Minibinder variants against acylphosphatase

Target, acylphosphatase from Chlamydiota: MKEIIQLHAVFKGNVQGVFFRQHIKEYAEKLNVKGYVKNLKNGSVEMIAISDKQTLQTLLDQIIKKPGQGSISNIEKNYSKQNLKKFENFEILY

Starting binder: SVMAKALAVRAETRRKLNAGPTPELEFLMKIIDVLIKAVRTNPPEKLPAILQDVEQVEAKVRAQ

Backbone model:
């Protein structure tokens, strides 16, 4: 029985204007992870991802291993088990 | 219009993909399709950010 949790991640570095959100969307869809990615005004990228913890860890590992043409300097991570939002897919938000 | 621009970029990407398929062009094709959906589903105030992404795809396609 897998517990579904939320990962809230903020990726810092050279992560905007390098198709970083598009790479994350592809990884999330292959793992059947729901949520979103969004560019923040400070130049970082926000992700909300909903799945079991092992799948979320796999997703993070793929993003770190293959950021495309971007580079990640830091990731702020917060896992939550309460008040999870429901998503039907994984989308880039504007 | 942003939609007209996005459709033009998709057409150019498809022409290059048909002439010589590469993983980069396949990736760019997927991105432009996502952007076209974003143009259709977002309110007008979001279109400048979407256009910026469309223009980034265009630059990468032209570099192919």
């Amino acid at each position: 029985m897998k517990e579904i949790i939320q990962l809230h991640a903020v990726f810092k570095g050279n992560v905007q204007g390098v198709f970083f959100r598009q790479h994350i969307k592809e990884y999330a869809e292959k793992l059947n992870v729901k949520g979103y990615v969004k560019n923040l005004k400070n130049g970082s990228v926000e992700m909300i991802a909903i799945s079991d913890k092992q799948t979320l860890q796999t997703l993070l590992d793929q993003i770190i291993k293959k950021p495309g043409q971007g580079s990640i300097s830091n990731i702020e991570k917060n896992y939550s088990k309460q008040n999870l939002k429901k998503f039907e897919n994984f989308e880039i938000l504007y | 219009s942003v939609m007209a621009k996005a459709l033009a970029v998709r057409a150019e990407t498809r022409r290059k993909l048909n002439a010589g398929p590469t993983p980069e062009l396949e990736f760019l094709m997927k991105i432009i399709d996502v952007l076209i959906k974003a143009v259709r589903t977002n309110p007008p105030e979001k279109l400048p950010a979407i256009l910026q992404d469309v223009e980034q795809v265009e630059a990468k396609v032209r570099a192919q």

All structures and outcomes here were predicted rather than measured, and real binding may differ.

The first design made Leu35Ile + Asp53Asn in the starting binder, the initial baseline. Leu35 had grazed target Tyr94, while Asp53 had packed against and hydrogen-bonded to that tyrosine and formed a salt bridge with target Arg21. A much weaker binder was expected, with no reliable binding pose. Asparagine cannot form the salt bridge, a plausible cause, though the mutations were not separated.

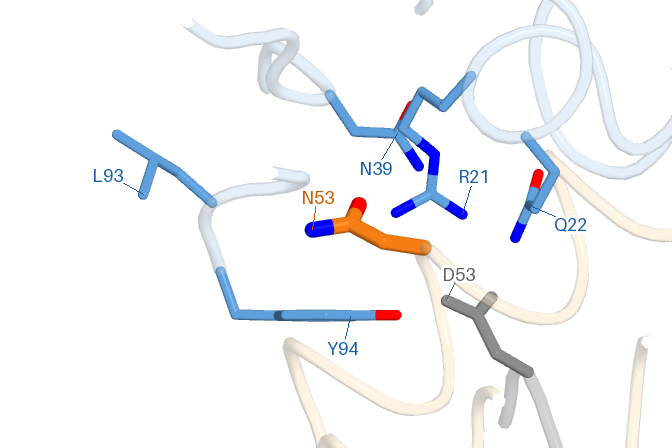
Asp53Asn overlaid on the baseline pose near target Arg21 and Tyr94, with the old side chain gray, the new one orange and target residues blue. Throughout, dashed lines are the polar contacts of just the one model drawn; only those that persist from model to model count as bonds in the text.

Leu35Tyr + Lys46Val changed the same leucine and a lysine that had rested on target Tyr94 and hydrogen-bonded to its backbone. This design was expected to bind far more weakly. Val46 kept only the packing, Tyr35 hydrogen-bonded to target Gln22, and the pose shifted, taking binder Ile31 off target Phe19. The larger ring may have displaced helix 2.

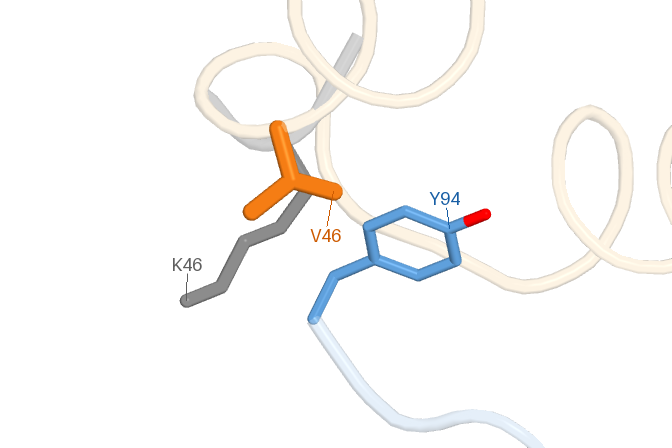
Lys46Val beside target Tyr94.

Lys46Arg + Asp53Ile replaced both helix 3 residues that had hydrogen-bonded to target Tyr94. The prediction was a much weaker binder, and its placement was uncertain. Arginine preserved a positive charge, but isoleucine probably left target Arg21 without a partner.

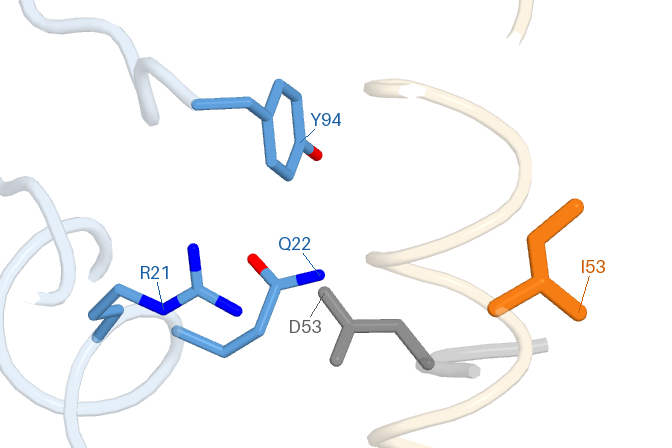
Asp53Ile near target Arg21, Gln22 and Tyr94.

In Leu35Glu + Ala38Leu + Val57Phe, the first two positions had bordered target Tyr94 and the third had touched target Phe19. Binding was expected to be far weaker. Phe57 stayed on target Phe19, Glu35 hydrogen-bonded to target Gln22, and Leu38 met target Ile92. Binder Lys46 and Asp53 lost their hydrogen bonds to the tyrosine, which apparently outweighed the new contacts.

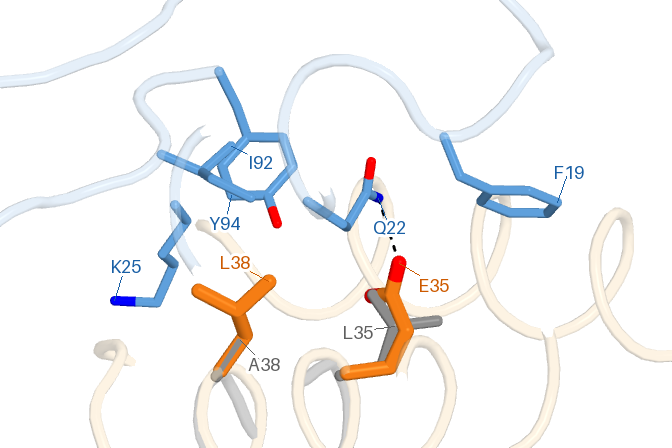
Ala38Leu and Leu35Glu near target Gln22, Ile92 and Tyr94, with the old binder overlaid on the new pose.

Ile50Met + Lys60Tyr altered helix 3 residues that had lain against target Tyr94 and Phe19, respectively. The result was expected to be a weaker binder. Both contacts survived and Tyr60 added a hydrogen bond to target Gln69, but binder Val34 left target Lys25. These changes did not clearly explain the decline.

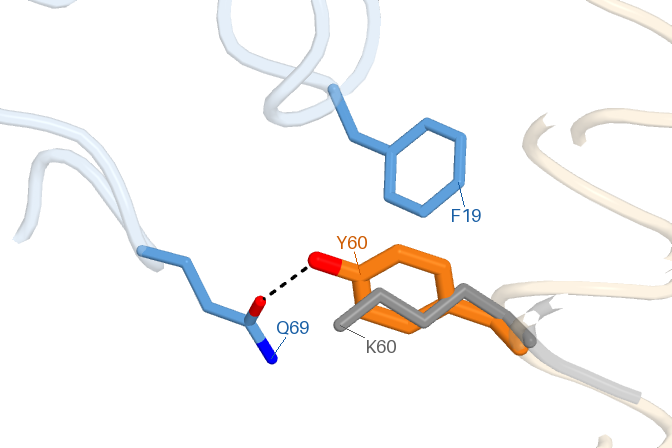
Lys60Tyr beside target Phe19 and Gln69.

Phe27Asn + Lys46Tyr replaced a helix 2 ring that had covered target Phe19, Gln22 and His23, along with the lysine at target Tyr94. This was expected to be a stronger binder and became the baseline. Tyr46 packed against target Tyr94, while Asn27 only brushed the target. Binder Ile31 and Asp53 reached target Val18, and binder Lys37 paired with target Glu91, although contacts with target Lys25 and Gly17 were lost. Aromatic packing at position 46 may have compensated for the missing ring.

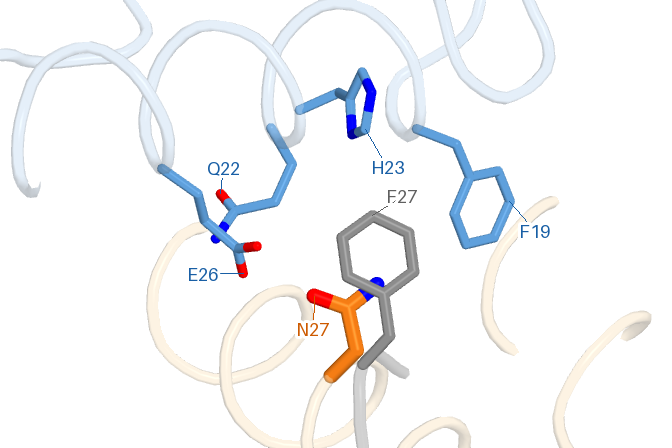
Phe27Asn near target Phe19, Gln22, His23 and Glu26.

Leu28Met + Tyr46Lys changed a leucine touching target Phe19 and restored the lysine at target Tyr94. A far weaker binder was expected, and no dependable complex emerged. With binder Phe27 already absent, disturbing the packing at both target rings may have been too costly.

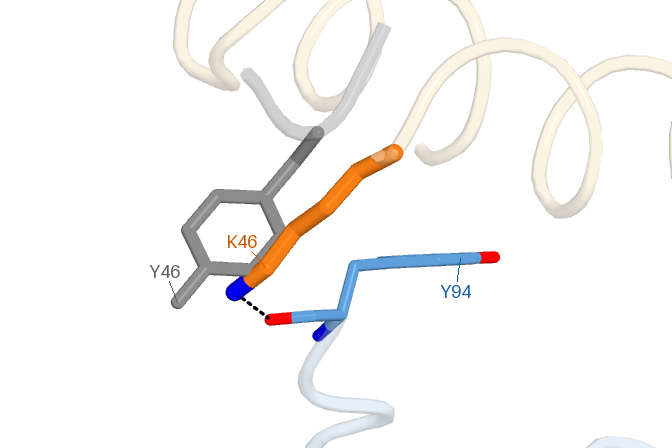
Tyr46Lys beside target Tyr94.

Leu28Ala + Ile50Leu shortened that leucine at target Phe19 and reshaped the side chain against target Tyr94. Predicted binding was much weaker. The binder adopted another pose, with Ala28 making no lasting contact and Leu50 now on target Phe19. The original arrangement seemed to depend on side-chain shape as well as hydrophobicity.

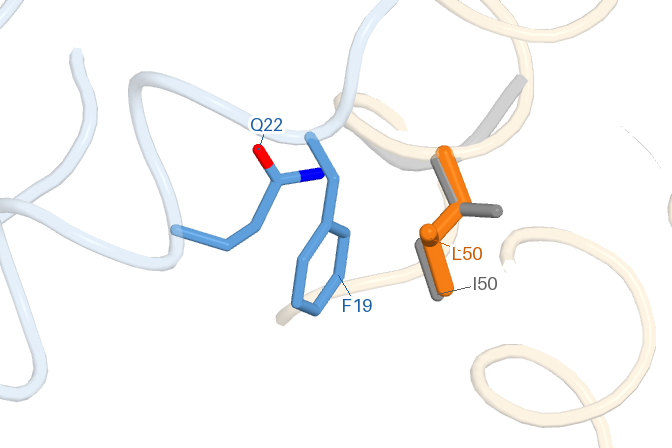
Ile50Leu near target Phe19 and Gln22, with the old binder overlaid on the new pose.

Asn42Arg + Asp53Asn changed a loop residue that had skimmed target Tyr94 and the aspartate that had engaged target Val18, Arg21 and Tyr94. It was expected to be a much weaker binder and could not be placed reliably. Loss of the negative charge was again a likely reason.

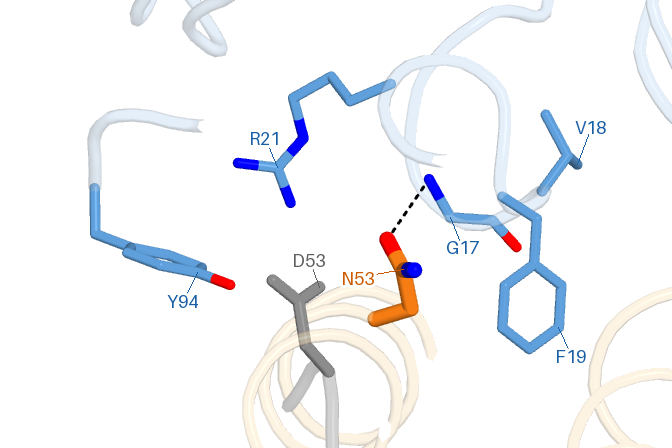
Asp53Asn near target Val18, Arg21 and Tyr94.

Glu24His + Leu35Tyr + Asp53Val replaced a glutamate with no stable target contact, a leucine lightly touching target Val18 and Tyr94, and the same aspartate. Far weaker binding was predicted, without a trustworthy pose. Valine offers neither charge nor side-chain hydrogen bonds, though the bulk of Tyr35 may also have mattered.

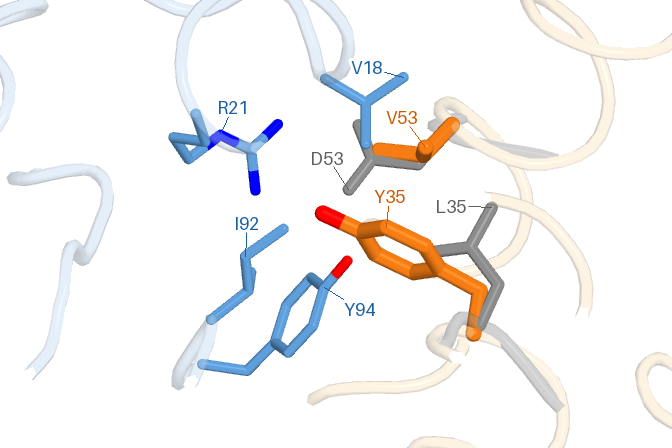
Asp53Val and Leu35Tyr overlaid on the baseline pose near target Val18, Arg21, Ile92 and Tyr94.

Lys37Arg + Tyr46Val changed the salt-bridge partner of target Glu91 and the ring against target Tyr94. A stronger binder was expected, and both mutations joined the baseline. Val46 still packed against the tyrosine, while Arg37 held no consistent contact. A compact nonpolar residue apparently sufficed at position 46, but the contacts did not explain the gain.

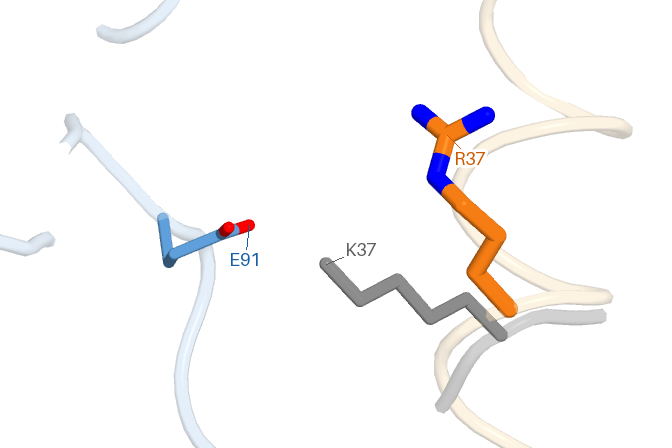
Lys37Arg with target Glu91.

Before Asn27Arg + Ile50Trp + Val57Glu, binder Ile50 had sat against target Tyr94, Asn27 had grazed target Glu26, and Val57 had grazed target Val18 and Phe19. The design was expected to bind much more weakly, and its pose was unresolved. Tryptophan may have crowded the tyrosine, and glutamate may have brought a charge too near a nonpolar patch.

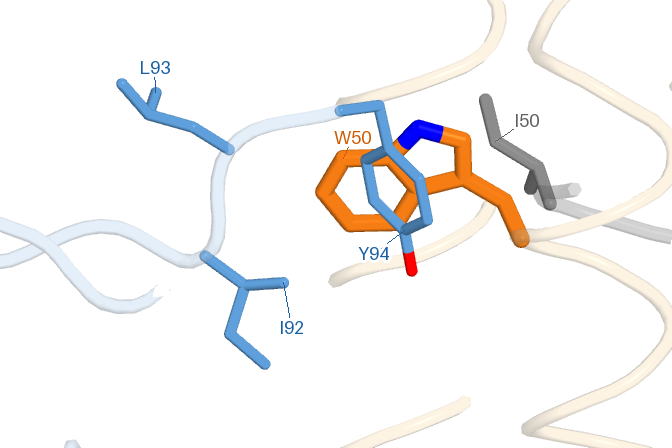
Ile50Trp overlaid on the baseline pose near target Ile92, Leu93 and Tyr94.

Val34Thr + Gln56Leu altered a valine loosely touching target Gln22, Lys25 and Ile92, and a glutamine hydrogen-bonded to the backbone of target Val18. The expectation was a far weaker binder. Thr34 had no persistent contact, Leu56 lay on target Gly17 and Phe19, and binder Ile31 and Asp53 lost packing. Leucine cannot supply that hydrogen bond, which may have helped seat this baseline.

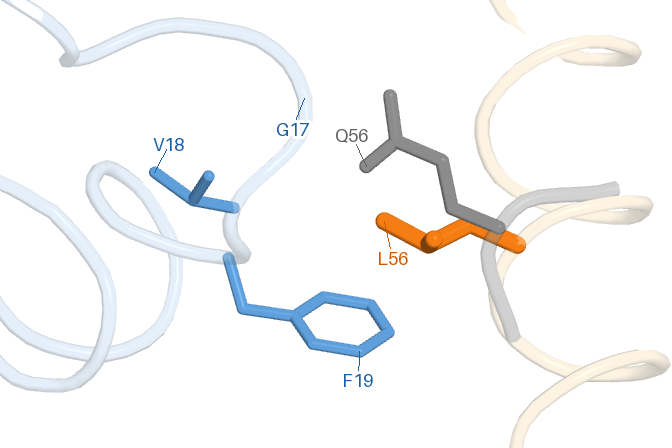
Gln56Leu near target Gly17, Val18 and Phe19.

Leu35Val + Gln56Tyr trimmed the leucine bordering target Val18 and Tyr94 and replaced the same glutamine. Binding was predicted to be much weaker. Val35 only brushed target Val18, and Tyr56 covered target Gly17 and Val18 without the backbone hydrogen bond. Packing seemed a poor substitute, although the smaller Val35 could have contributed.

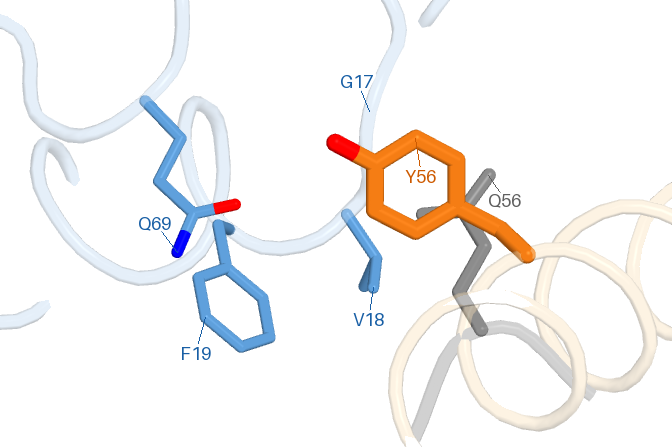
Gln56Tyr near target Gly17, Val18, Phe19 and Gln69.

Ile31His + Lys60Asp changed two residues on target Phe19, of which the isoleucine had also met target Val18 and Gln22. A much weaker binder was expected, with no convincing pose. A polar ring and a short acid probably made poor surroundings for the phenylalanine.

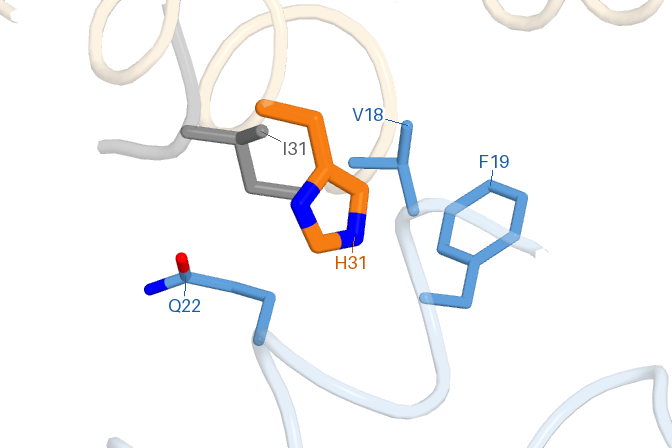
Ile31His near target Val18, Phe19 and Gln22.

Ala49Tyr + Gln56Tyr enlarged an alanine against target Tyr94 and the glutamine bonded to target Val18. This design was expected to bind far more weakly. Tyr49 found no regular partner, and Tyr56 lay on target Phe19. The alanine's site may have been too tight for a ring, and the backbone hydrogen bond was again missing.

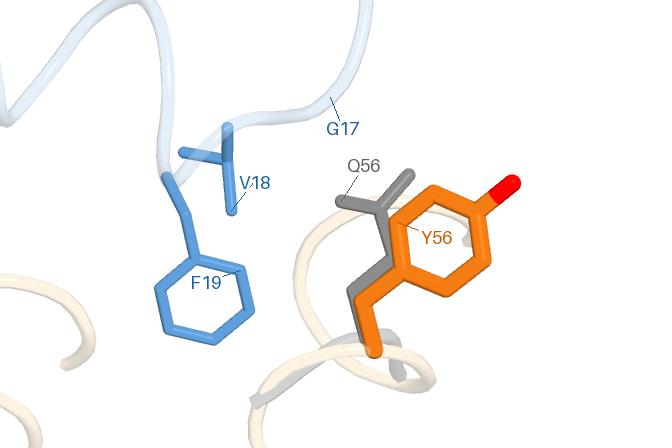
Gln56Tyr near target Gly17, Val18 and Phe19.

Asn27Phe + Lys30Arg + Ile31Thr all fell in helix 2, where Asn27 and Lys30 had only skimmed target Glu26 and Ile31 had contacted target Val18, Phe19 and Gln22. It was expected to be a stronger binder and became the baseline. Phe27 spread over target Phe19, Gln22, His23 and Glu26, Arg30 formed a salt bridge with that glutamate, and Thr31 kept target Phe19 and Gln22. Binder Val34 and Val57 regained packing on target Lys25 and Phe19, respectively. Together these gains may have outweighed the lost contacts with target Val18, including the hydrogen bond from binder Gln56.

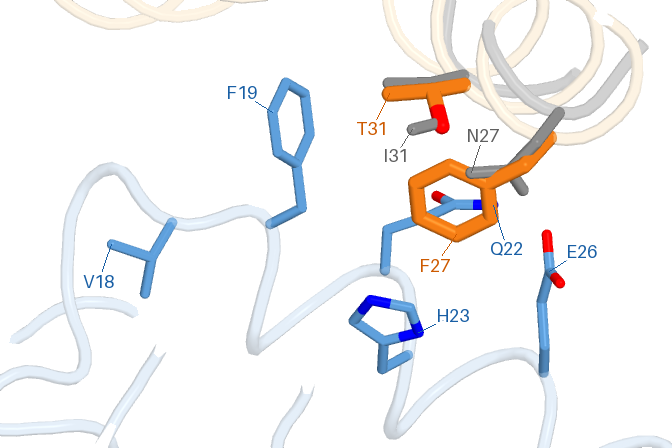
Ile31Thr and Asn27Phe near target Val18, Phe19, Gln22, His23 and Glu26.

That design was the best overall and was expected to be a much stronger binder than the start, from which it differed by Lys30Arg + Ile31Thr + Lys37Arg + Lys46Val.

Final binder: SVMAKALAVRAETRRKLNAGPTPELEFLMRTIDVLIRAVRTNPPEVLPAILQDVEQVEAKVRAQ

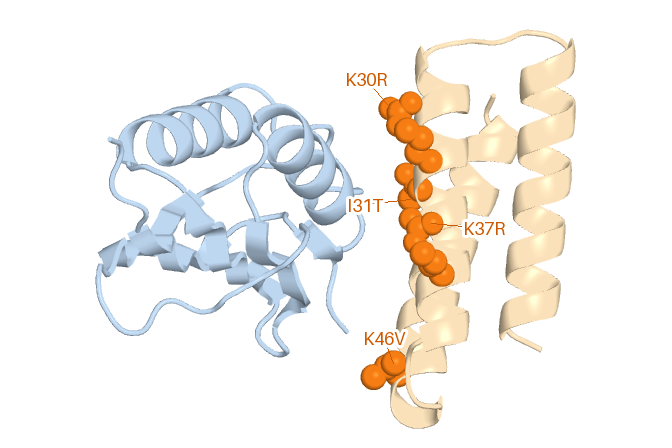
The final complex, with the target pale blue, the binder pale orange and side chains that differ from the start as orange spheres.

The predictions favored a binder that packed around two target rings, Phe19 and Tyr94. Binder Phe27, Leu28, Thr31, Val57 and Lys60 supplied largely nonpolar contact to the first, with Lys60 also hydrogen-bonding to target Gln69. Small or branched nonpolar side chains, binder Ala38, Val46, Ala49 and Ile50, surrounded the second. Between these patches, the predictions favored binder Asp53 to pair with target Arg21 and hydrogen-bond to target Tyr94, a nonpolar Val34 against target Lys25, and a positive residue at position 30 facing target Glu26.

The clearest thing to avoid was replacing binder Asp53, since every design that did so lost a reliable pose. Designs also fared poorly when they replaced binder Leu28, Leu35 or Ile50, put a ring at position 49, placed acids at 57 or 60, or exchanged Gln56 for leucine or tyrosine. Because mutations always came in groups, these preferences remained inferences about the individual positions.